Student: The target is the DUF3284 domain-containing protein from Lactovum miscens: MKFKKTINAPQQYIFDKVIESVLFDIERSINRKLNAKVLQGFEYQKVISGRDASTIKIDEVTIPSVYAFSTETPTGYYTTRWEFKNVSEAQTEIFINESMKAKSLMQVTNNFIMRAFMQQAKKRSMQAMLDKMVESYKKGGA

The starting nanobody, numbered sequentially along its chain, is: QVQLVESGGGLVQAGGSLRLSCAASGSFLSGRVVGWYRQAPGKQRELVAAISDVGSTNYADSVKGRFTLSRDNAKNTVYLQMNSLKPEDTAVYYCNVWGLFDYWGQGTQVTVSS

A model of the two together, with the target as the first chain:
Amino acid sequence: MKFKKTINAPQQYIFDKVIESVLFDIERSINRKLNAKVLQGFEYQKVISGRDASTIKIDEVTIPSVYAFSTETPTGYYTTRWEFKNVSEAQTEIFINESMKAKSLMQVTNNFIMRAFMQQAKKRSMQAMLDKMVESYKKGGA
Amino acid sequence: QVQLVESGGGLVQAGGSLRLSCAASGSFLSGRVVGWYRQAPGKQRELVAAISDVGSTNYADSVKGRFTLSRDNAKNTVYLQMNSLKPEDTAVYYCNVWGLFDYWGQGTQVTVSS
């Protein structure tokens, strides 16, 4: 998946909100409070019911421009990279690239409709998350 | 901890039906993209059904018209109703929840005998 959007918030603000969401997810997952300074290189397991767990590694945290992580699952290896770039003092362009490197080959569906559906659903979910972060900025800025 | 629990698998004769469930605690599944994947022995894991954050669904051609995916936000559960099952549907079925991080269930075995 590739996602690109210009957000009406300063780069540092939106970057911090994404990192806050990451730290919150880590706390919910393994009951550990971290801060951004120790996040890069941090690795943890999310327990999936039973025998298998996903391993997440925080590959890069370059404040305020890059956040990247990898997820190792029983069936594949996923990487996600967020890039943040000022367009102006109050606008940030966000680029998200998600890719998969299978441990075993995942069958690529030839169903164009299913692929388009999944890309659209993921983009909508991501946009909703970013819109919530922008809403918090506007309330705080007022 | 967040856990995804798949259930509802089992042995069924061809033409039969099963309903799989993917349950999580709290409100974890609300507003998330959920996919059902399956993997048969010696084959690649494939996406067979997906439900969006607003409840719209899509299906692989091989299961379209036979499988129905739905979400119950009150129970924080996603269901895969599988009808007119064929031996080719035999696989381990996995629930995937997409978001800031990906979450996978342990899988539930579905076996369809001729």

Tutor: The complexes are modeled, and every binding outcome is a prediction from them rather than a measurement.

Student: The first step mutates the binder with Ile51Val, Thr57Ser and Tyr59Pro in CDR2, and Leu100Ile in CDR3. What happens?

Tutor: Leu100 rests against target Trp82 and Met129, while the other three only graze the target. The mutant is a poorer predicted binder, so the starting design remains our template, the best so far. No reliable pose emerges to explain why.

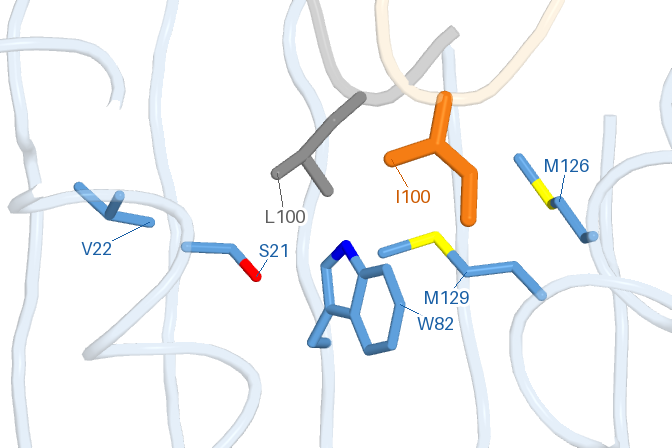
Leu100Ile near target Trp82, Met126 and Met129, with the old side chain gray, the new one orange and target residues blue. Each close-up shows one of several predicted models, with close polar atoms joined by dashes; the text follows the consensus of the predictions, so the two can differ.

Student: What about Gly31Val, in CDR1?

Tutor: Gly31 has no consistent target contact. The mutation gives a far better predicted binder, which becomes the template. Val31 lies against target Ala128 and Lys132, and its backbone hydrogen-bonds to target Ser125. The pose shifts, and binder Ser30 gains a hydrogen bond to target Lys132. Valine probably supplies a compact nonpolar surface that seats the loop on this helix.

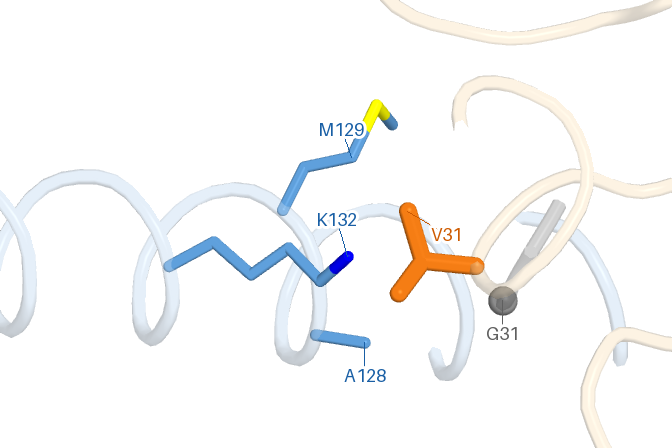
Gly31Val beside target Ala128, Met129 and Lys132, with the old binder overlaid on the new pose.

Student: And Ser30Asp, Val31Gly, Asn58Val and Trp98His together?

Tutor: Ser30 and Val31 make the contacts just described. Asn58, in CDR2, touches target Met114 and Phe117, and Trp98, in CDR3, spans target Lys122, Ser125 and Met126. This is a poorer predicted binder. Asp30 and Gly31 hardly reach the helix, and His98 keeps only target Lys122. Either loss could be responsible.

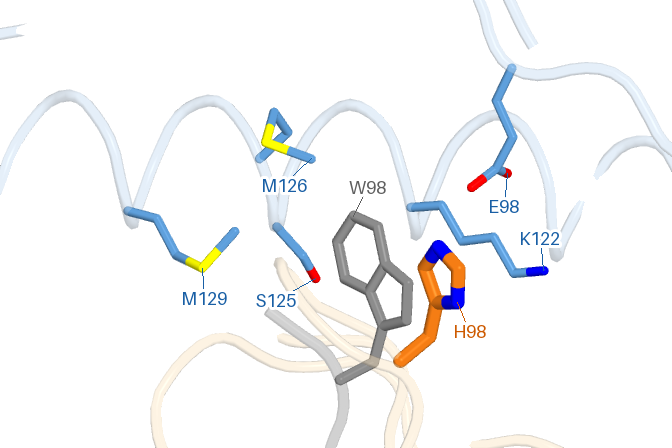
Trp98His near target Lys122, Ser125 and Met126.

Student: What does Trp98Val do alone?

Tutor: It removes the large ring covering that stretch of helix, and the result is a poorer predicted binder. Val98 touches target Lys122 and makes a backbone hydrogen bond to target Ser125, but binder Ser30 and Val31 lose their hydrogen bonds. Tryptophan's breadth seems both to cover the helix and to help position CDR1.

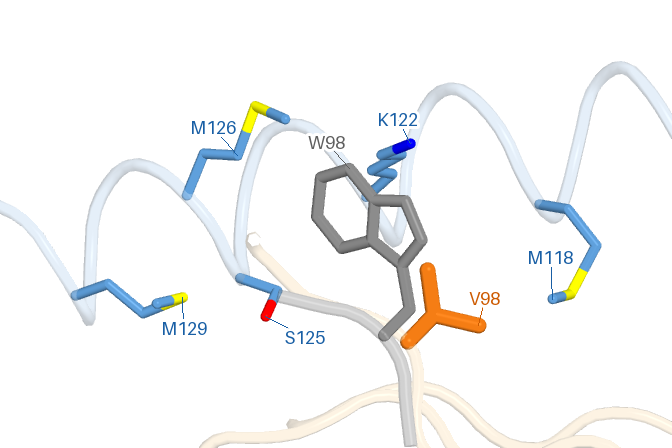
Trp98Val alongside target Lys122, Ser125 and Met126.

Student: How do Arg32Tyr, Ser52Gly, Ser56Thr and Gly99Ala fare?

Tutor: Arg32 contacts target Met129, which Gly99 only brushes. Ser56 lies on target Phe117, and Ser52 skims target Phe117 and Ala121. The combination makes a poorer predicted binder. The new residues keep much the same contacts, so little explains it beyond binder Ser30 losing its bond to target Lys132.

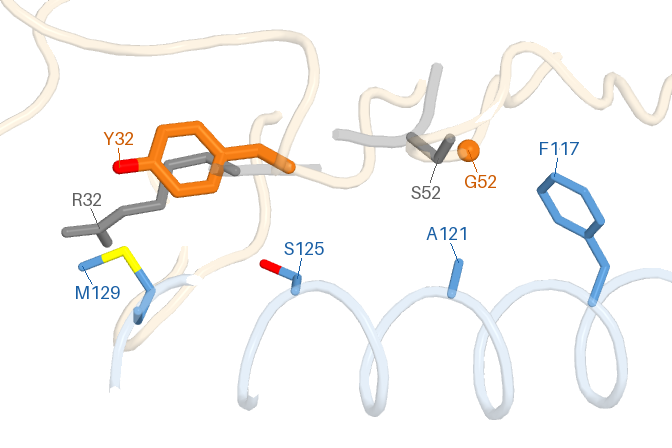
Arg32Tyr and Ser52Gly with target Phe117, Ala121, Ser125 and Met129.

Student: And Ser52Tyr by itself?

Tutor: Ser52, in CDR2, sits just within reach of target Phe117 and Ala121. With tyrosine there, the design is a far poorer predicted binder and has no dependable pose. The ring may be too large for the space beside the helix.

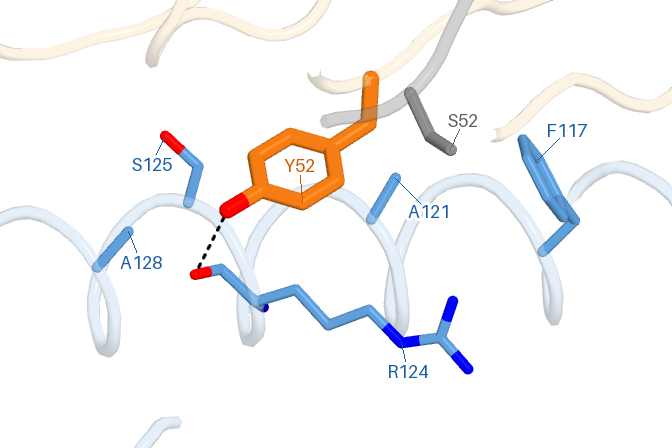
Ser52Tyr near target Phe117, Ala121 and Arg124.

Student: What happens with Val33Tyr, Asn58Ile, Trp98Asp and Leu100Phe?

Tutor: Val33, in CDR1, meets target Met118 and Ala121, and Leu100 now sits against target Trp82 and Met126. Asn58 and Trp98 lie along the helical face as before. The step yields a poorer predicted binder. Asp98 forms a salt bridge with target Lys122, and Phe100 reaches target Leu130 and Met133, but neither touches target Met126, and binder Ser30 and Val31 let go of target Lys132. The new contacts apparently do not make up for those losses.

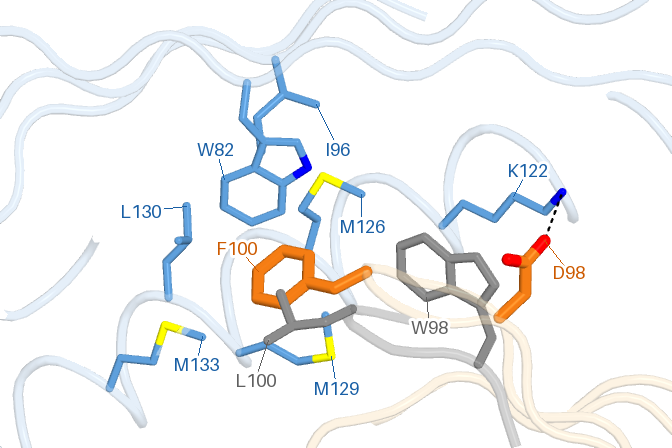
Leu100Phe and Trp98Asp among target Trp82, Lys122, Met126, Met129 and Met133.

Student: What comes of Ser27Asp, Ala50Trp, Trp98Asp and Phe101Asn?

Tutor: Ser27 grazes target Lys132, Ala50 meets target Phe117, Trp98 covers the helix, and Phe101 lies against target Ser21, Val22 and Asp25. A far poorer predicted binder results, with no trustworthy pose. Crowding at binder position 50 and the loss of Trp98 are plausible causes, though neither is isolated.

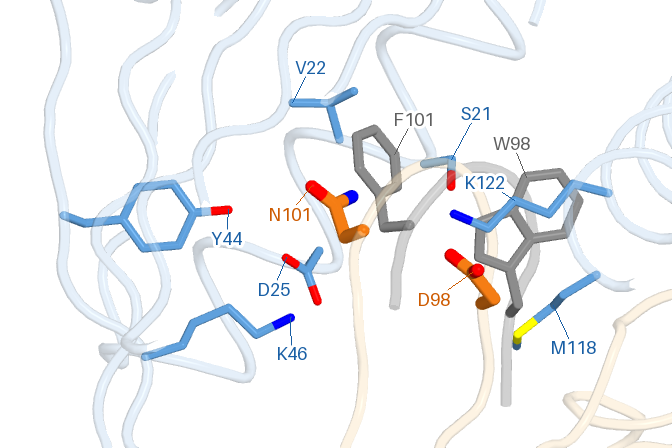
Phe101Asn and Trp98Asp near target Ser21, Val22, Asp25 and Lys122.

Student: How about Ser52Thr, Asp53Ser, Gly99His and Leu100Glu?

Tutor: Asp53, in CDR2, forms a salt bridge with target Arg124, and Leu100 contacts target Trp82 and Met126. Ser52 and Gly99 make only glancing contact. This mutant is a far poorer predicted binder, and its pose is too uncertain to read. Removing a charge pair while putting a carboxylate into a nonpolar pocket would likely be costly.

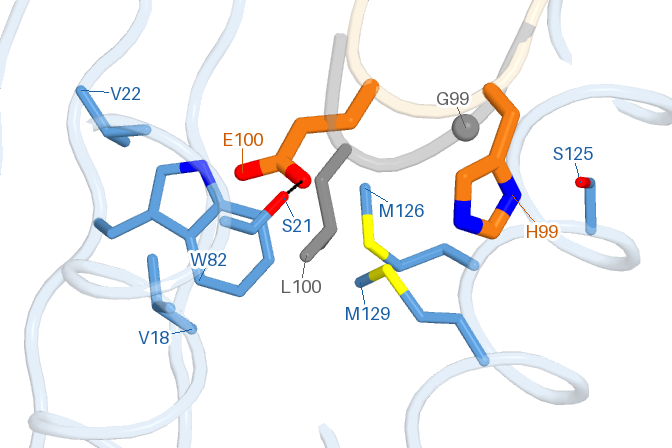
Leu100Glu and Gly99His with target Trp82, Ser125, Met126 and Met129.

Student: And Arg32Ala, Ser56Leu, Phe101Gln and Asp102Glu?

Tutor: Arg32 touches target Met129, Ser56 target Phe117, and Phe101 target Ser21, Val22 and Asp25. The backbone of Asp102 hydrogen-bonds to target Lys46. Together the mutations give a better predicted binder, and all four join Val31 in the template. Gln101 hydrogen-bonds to target Ser21, Leu56 stays on target Phe117, Glu102 keeps the backbone bond, and Ala32 scarcely meets the target. Binder Leu100 gains target Ser21 and Met133 while leaving Met126. Glutamine may suit the polar patch, and leucine the aromatic ring, but no single mutation can be credited.

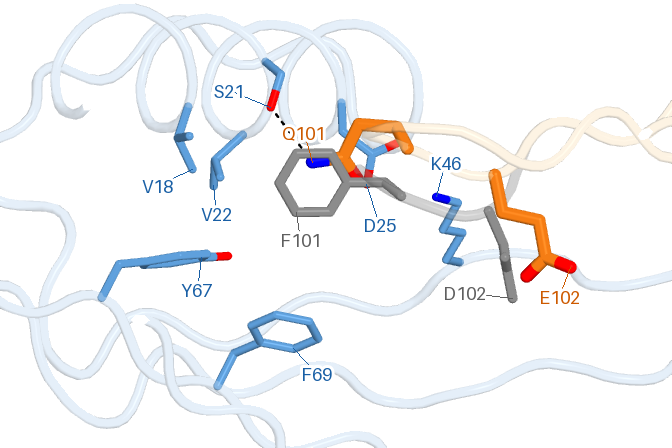
Phe101Gln and Asp102Glu beside target Ser21, Asp25 and Lys46.

Student: What does Asn58Ala do to that template?

Tutor: Asn58 still rests on target Met114 and Phe117. The mutant is a comparable predicted binder, so the template stays. Ala58 keeps only target Phe117, which suggests the methionine contact from this position adds little.

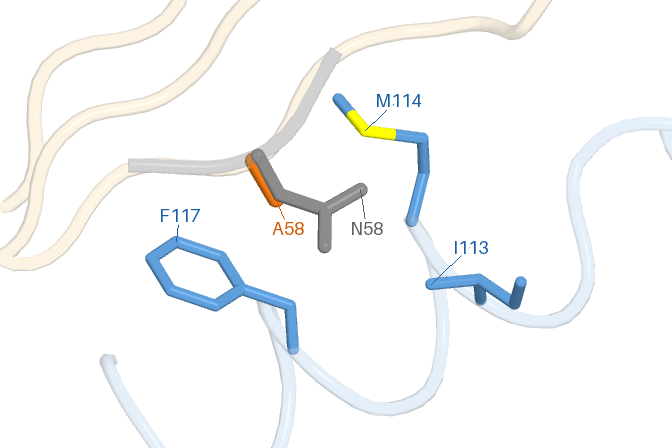
Asn58Ala near target Ile113, Met114 and Phe117.

Student: What about Asp53Phe, Tyr59Trp, Gly99Lys and Tyr103Gln?

Tutor: Asp53 pairs with target Arg124, and Tyr103, in CDR3, lies against target Phe24 and Arg28. Tyr59 skims target Asn111 and Met114, as Gly99 does target Met129. The outcome is a far poorer predicted binder. Phe53 touches the arginine but cannot form a salt bridge, and Gln103 trades the tyrosine's packing for a hydrogen bond to target Lys46. Lys99 meets target Met129, while binder Leu100 loses target Ser21 and Met133. Both the missing charge pair and a disturbed CDR3 could contribute.

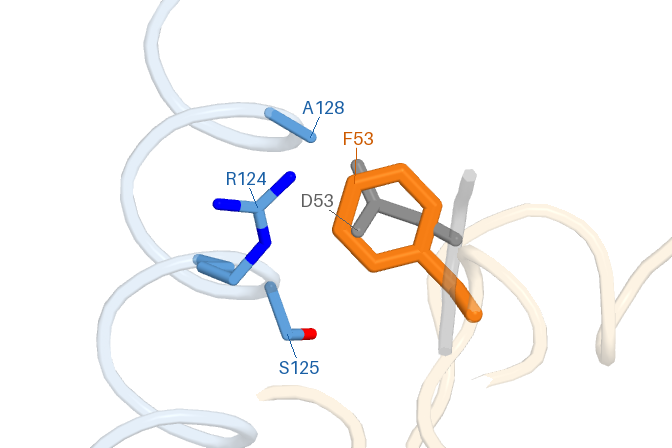
Asp53Phe against target Arg124, Ser125 and Ala128.

Student: How do Val31Gln, Ala32Met, Trp98Gln and Leu100Thr turn out?

Tutor: In the template, Val31 covers target Ala128, Met129 and Lys132, and Ala32 brushes target Ser125. Trp98 lies along the same helix, and Leu100 nestles among target Ser21, Trp82, Met129 and Met133. Replacing them makes a far poorer predicted binder. It adopts a different pose, in which Gln98 touches target Met118 and the other new residues find no stable partner. Turning so much nonpolar surface polar probably removes what holds the loops in place.

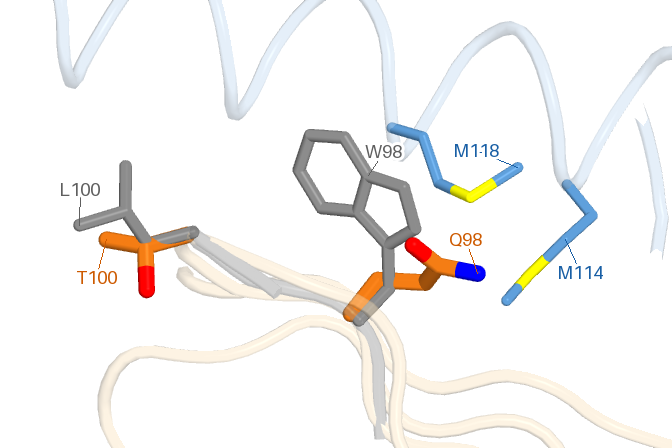
Leu100Thr and Trp98Gln with target Met114 and Met118, the old binder overlaid on the new pose.

Student: And Asn58Val on its own?

Tutor: That replaces the amide beside target Met114 and Phe117 with a branched nonpolar group. As a predicted binder it is about the same, and the mutation is not kept. Val58 touches the same residues, so a greasier side chain seems to bring no advantage here.

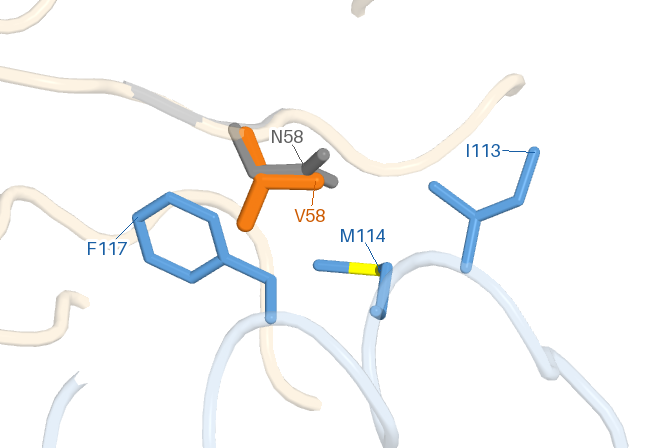
Asn58Val beside target Ile113, Met114 and Phe117.

Student: What about Asn58Gly?

Tutor: This removes the side chain facing target Met114 and Phe117 altogether. The design is neither a better nor a poorer predicted binder, and the template keeps asparagine. Gly58 hardly reaches either residue. Taken with alanine and valine, it suggests that this side chain carries little of the interface.

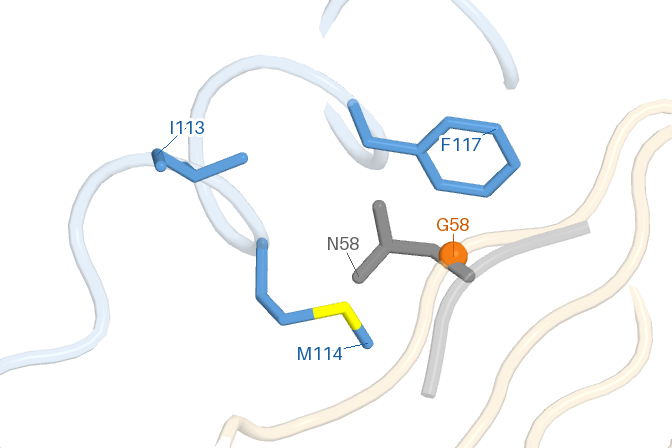
Asn58Gly with target Ile113, Met114 and Phe117.

Student: What follows from Val31Gln, Ala50Val, Gly99Val and Leu100Tyr?

Tutor: Val31 sits on the helix around target Ala128, Ala50 meets target Phe117, Gly99 grazes target Met129, and Leu100 fills the pocket by target Trp82. This step produces a far poorer predicted binder. The pose shifts, and Gln31 keeps its backbone bond to target Ser125 but loses the valine's packing. Val50 adds target Met118, Val99 has no lasting contact, and Tyr100 retains only target Met129. Tyrosine may fit the pocket badly, and glutamine may be too polar for its patch.

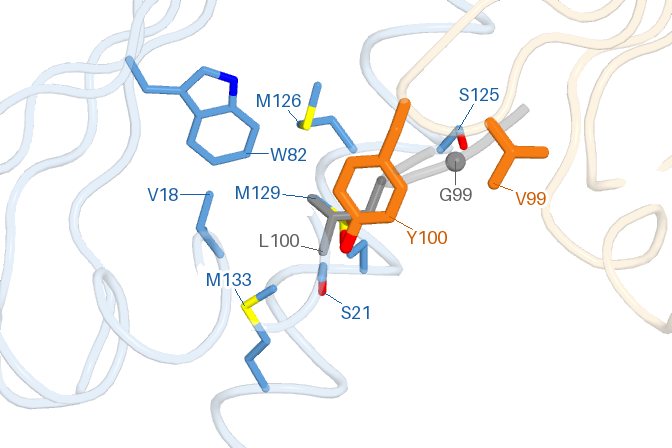
Leu100Tyr and Gly99Val near target Ser21, Trp82, Met129 and Met133.

Student: And Asp53Tyr, Thr57Tyr, Gly99Arg and Leu100Val?

Tutor: Asp53 supplies the salt bridge and Leu100 the pocket contacts, while Thr57 and Gly99 just brush target Phe117 and Met129, respectively. We get a far poorer predicted binder. Tyr53 touches target Ala128 instead of Arg124, and Arg99 lies on target Met129. Val100 no longer reaches target Ser21 or Met133, and binder Gln101 switches its hydrogen bond from target Ser21 to Lys46. The lost salt bridge and a less well filled pocket are plausible reasons.

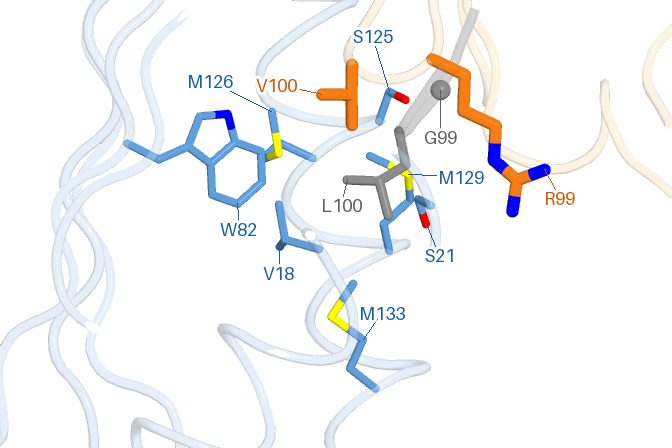
Leu100Val and Gly99Arg among target Ser21, Trp82, Met126, Met129 and Met133.

Student: How does the template respond to Val31Leu, Asp53Tyr, Asn58Asp and Gln101Tyr?

Tutor: Val31 and Asn58 rest on the helical face, Asp53 pairs with target Arg124, and Gln101 hydrogen-bonds to target Ser21. The mutant is a far poorer predicted binder. Leu31 and Asp58 preserve the old contacts, and both tyrosines lie against the target, but that salt bridge and hydrogen bond are gone. Binder Leu100 also loses target Ser21 and Trp82. Extra ring surface seems a poor substitute for those polar interactions, though the mutations' effects cannot be separated.

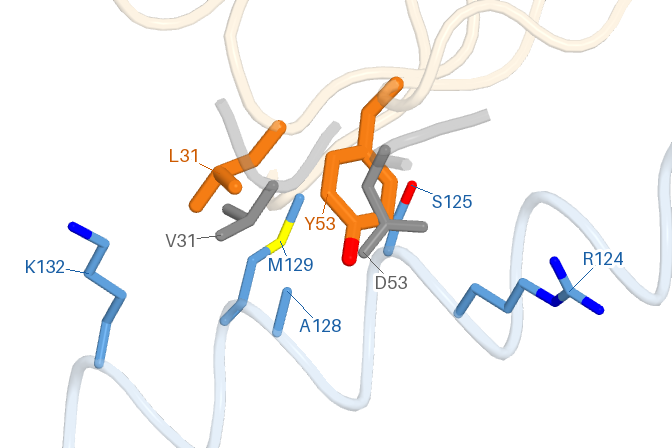
Val31Leu and Asp53Tyr along target Arg124, Ser125, Ala128, Met129 and Lys132.

Student: Which design is the best overall?

Tutor: It carries Gly31Val, Arg32Ala, Ser56Leu, Phe101Gln and Asp102Glu. It is a far better predicted binder than the starting nanobody, with moderate confidence in its modeled interface. Its sequence is: QVQLVESGGGLVQAGGSLRLSCAASGSFLSVAVVGWYRQAPGKQRELVAAISDVGLTNYADSVKGRFTLSRDNAKNTVYLQMNSLKPEDTAVYYCNVWGLQEYWGQGTQVTVSS

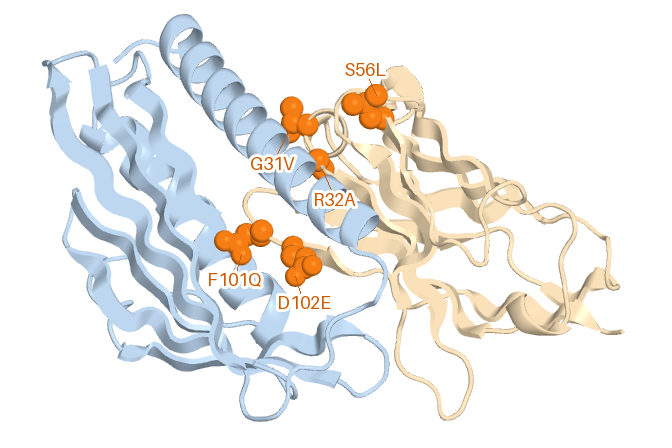
The whole final complex, with the target pale blue, the binder pale orange and side chains that differ from the start as orange spheres.

Student: So what does this target want from a binder?

Tutor: The predictions favor nonpolar cover along the target's helical face from Met114 to Met133. The clearest evidence, from single mutations, is for a compact valine at binder position 31, against target Ala128 and Lys132, and a broad tryptophan at binder position 98, over target Lys122, Ser125 and Met126.

Combined mutations suggest more tentatively that the binder should keep Leu100 in the pocket by target Trp82, the acidic Asp53 opposite target Arg124, and a hydrogen-bonding Gln101 beside target Ser21. Binder Leu56 on target Phe117 may help too, while binder position 58 accepts alanine, valine or glycine with little change.

The predictions disfavor a bulky tyrosine at binder position 52 and a smaller side chain at 98. Every step that replaces binder Asp53, Gly99 or Leu100 also gives a poorer predicted binder, always alongside other mutations, so those residues are safest left in place.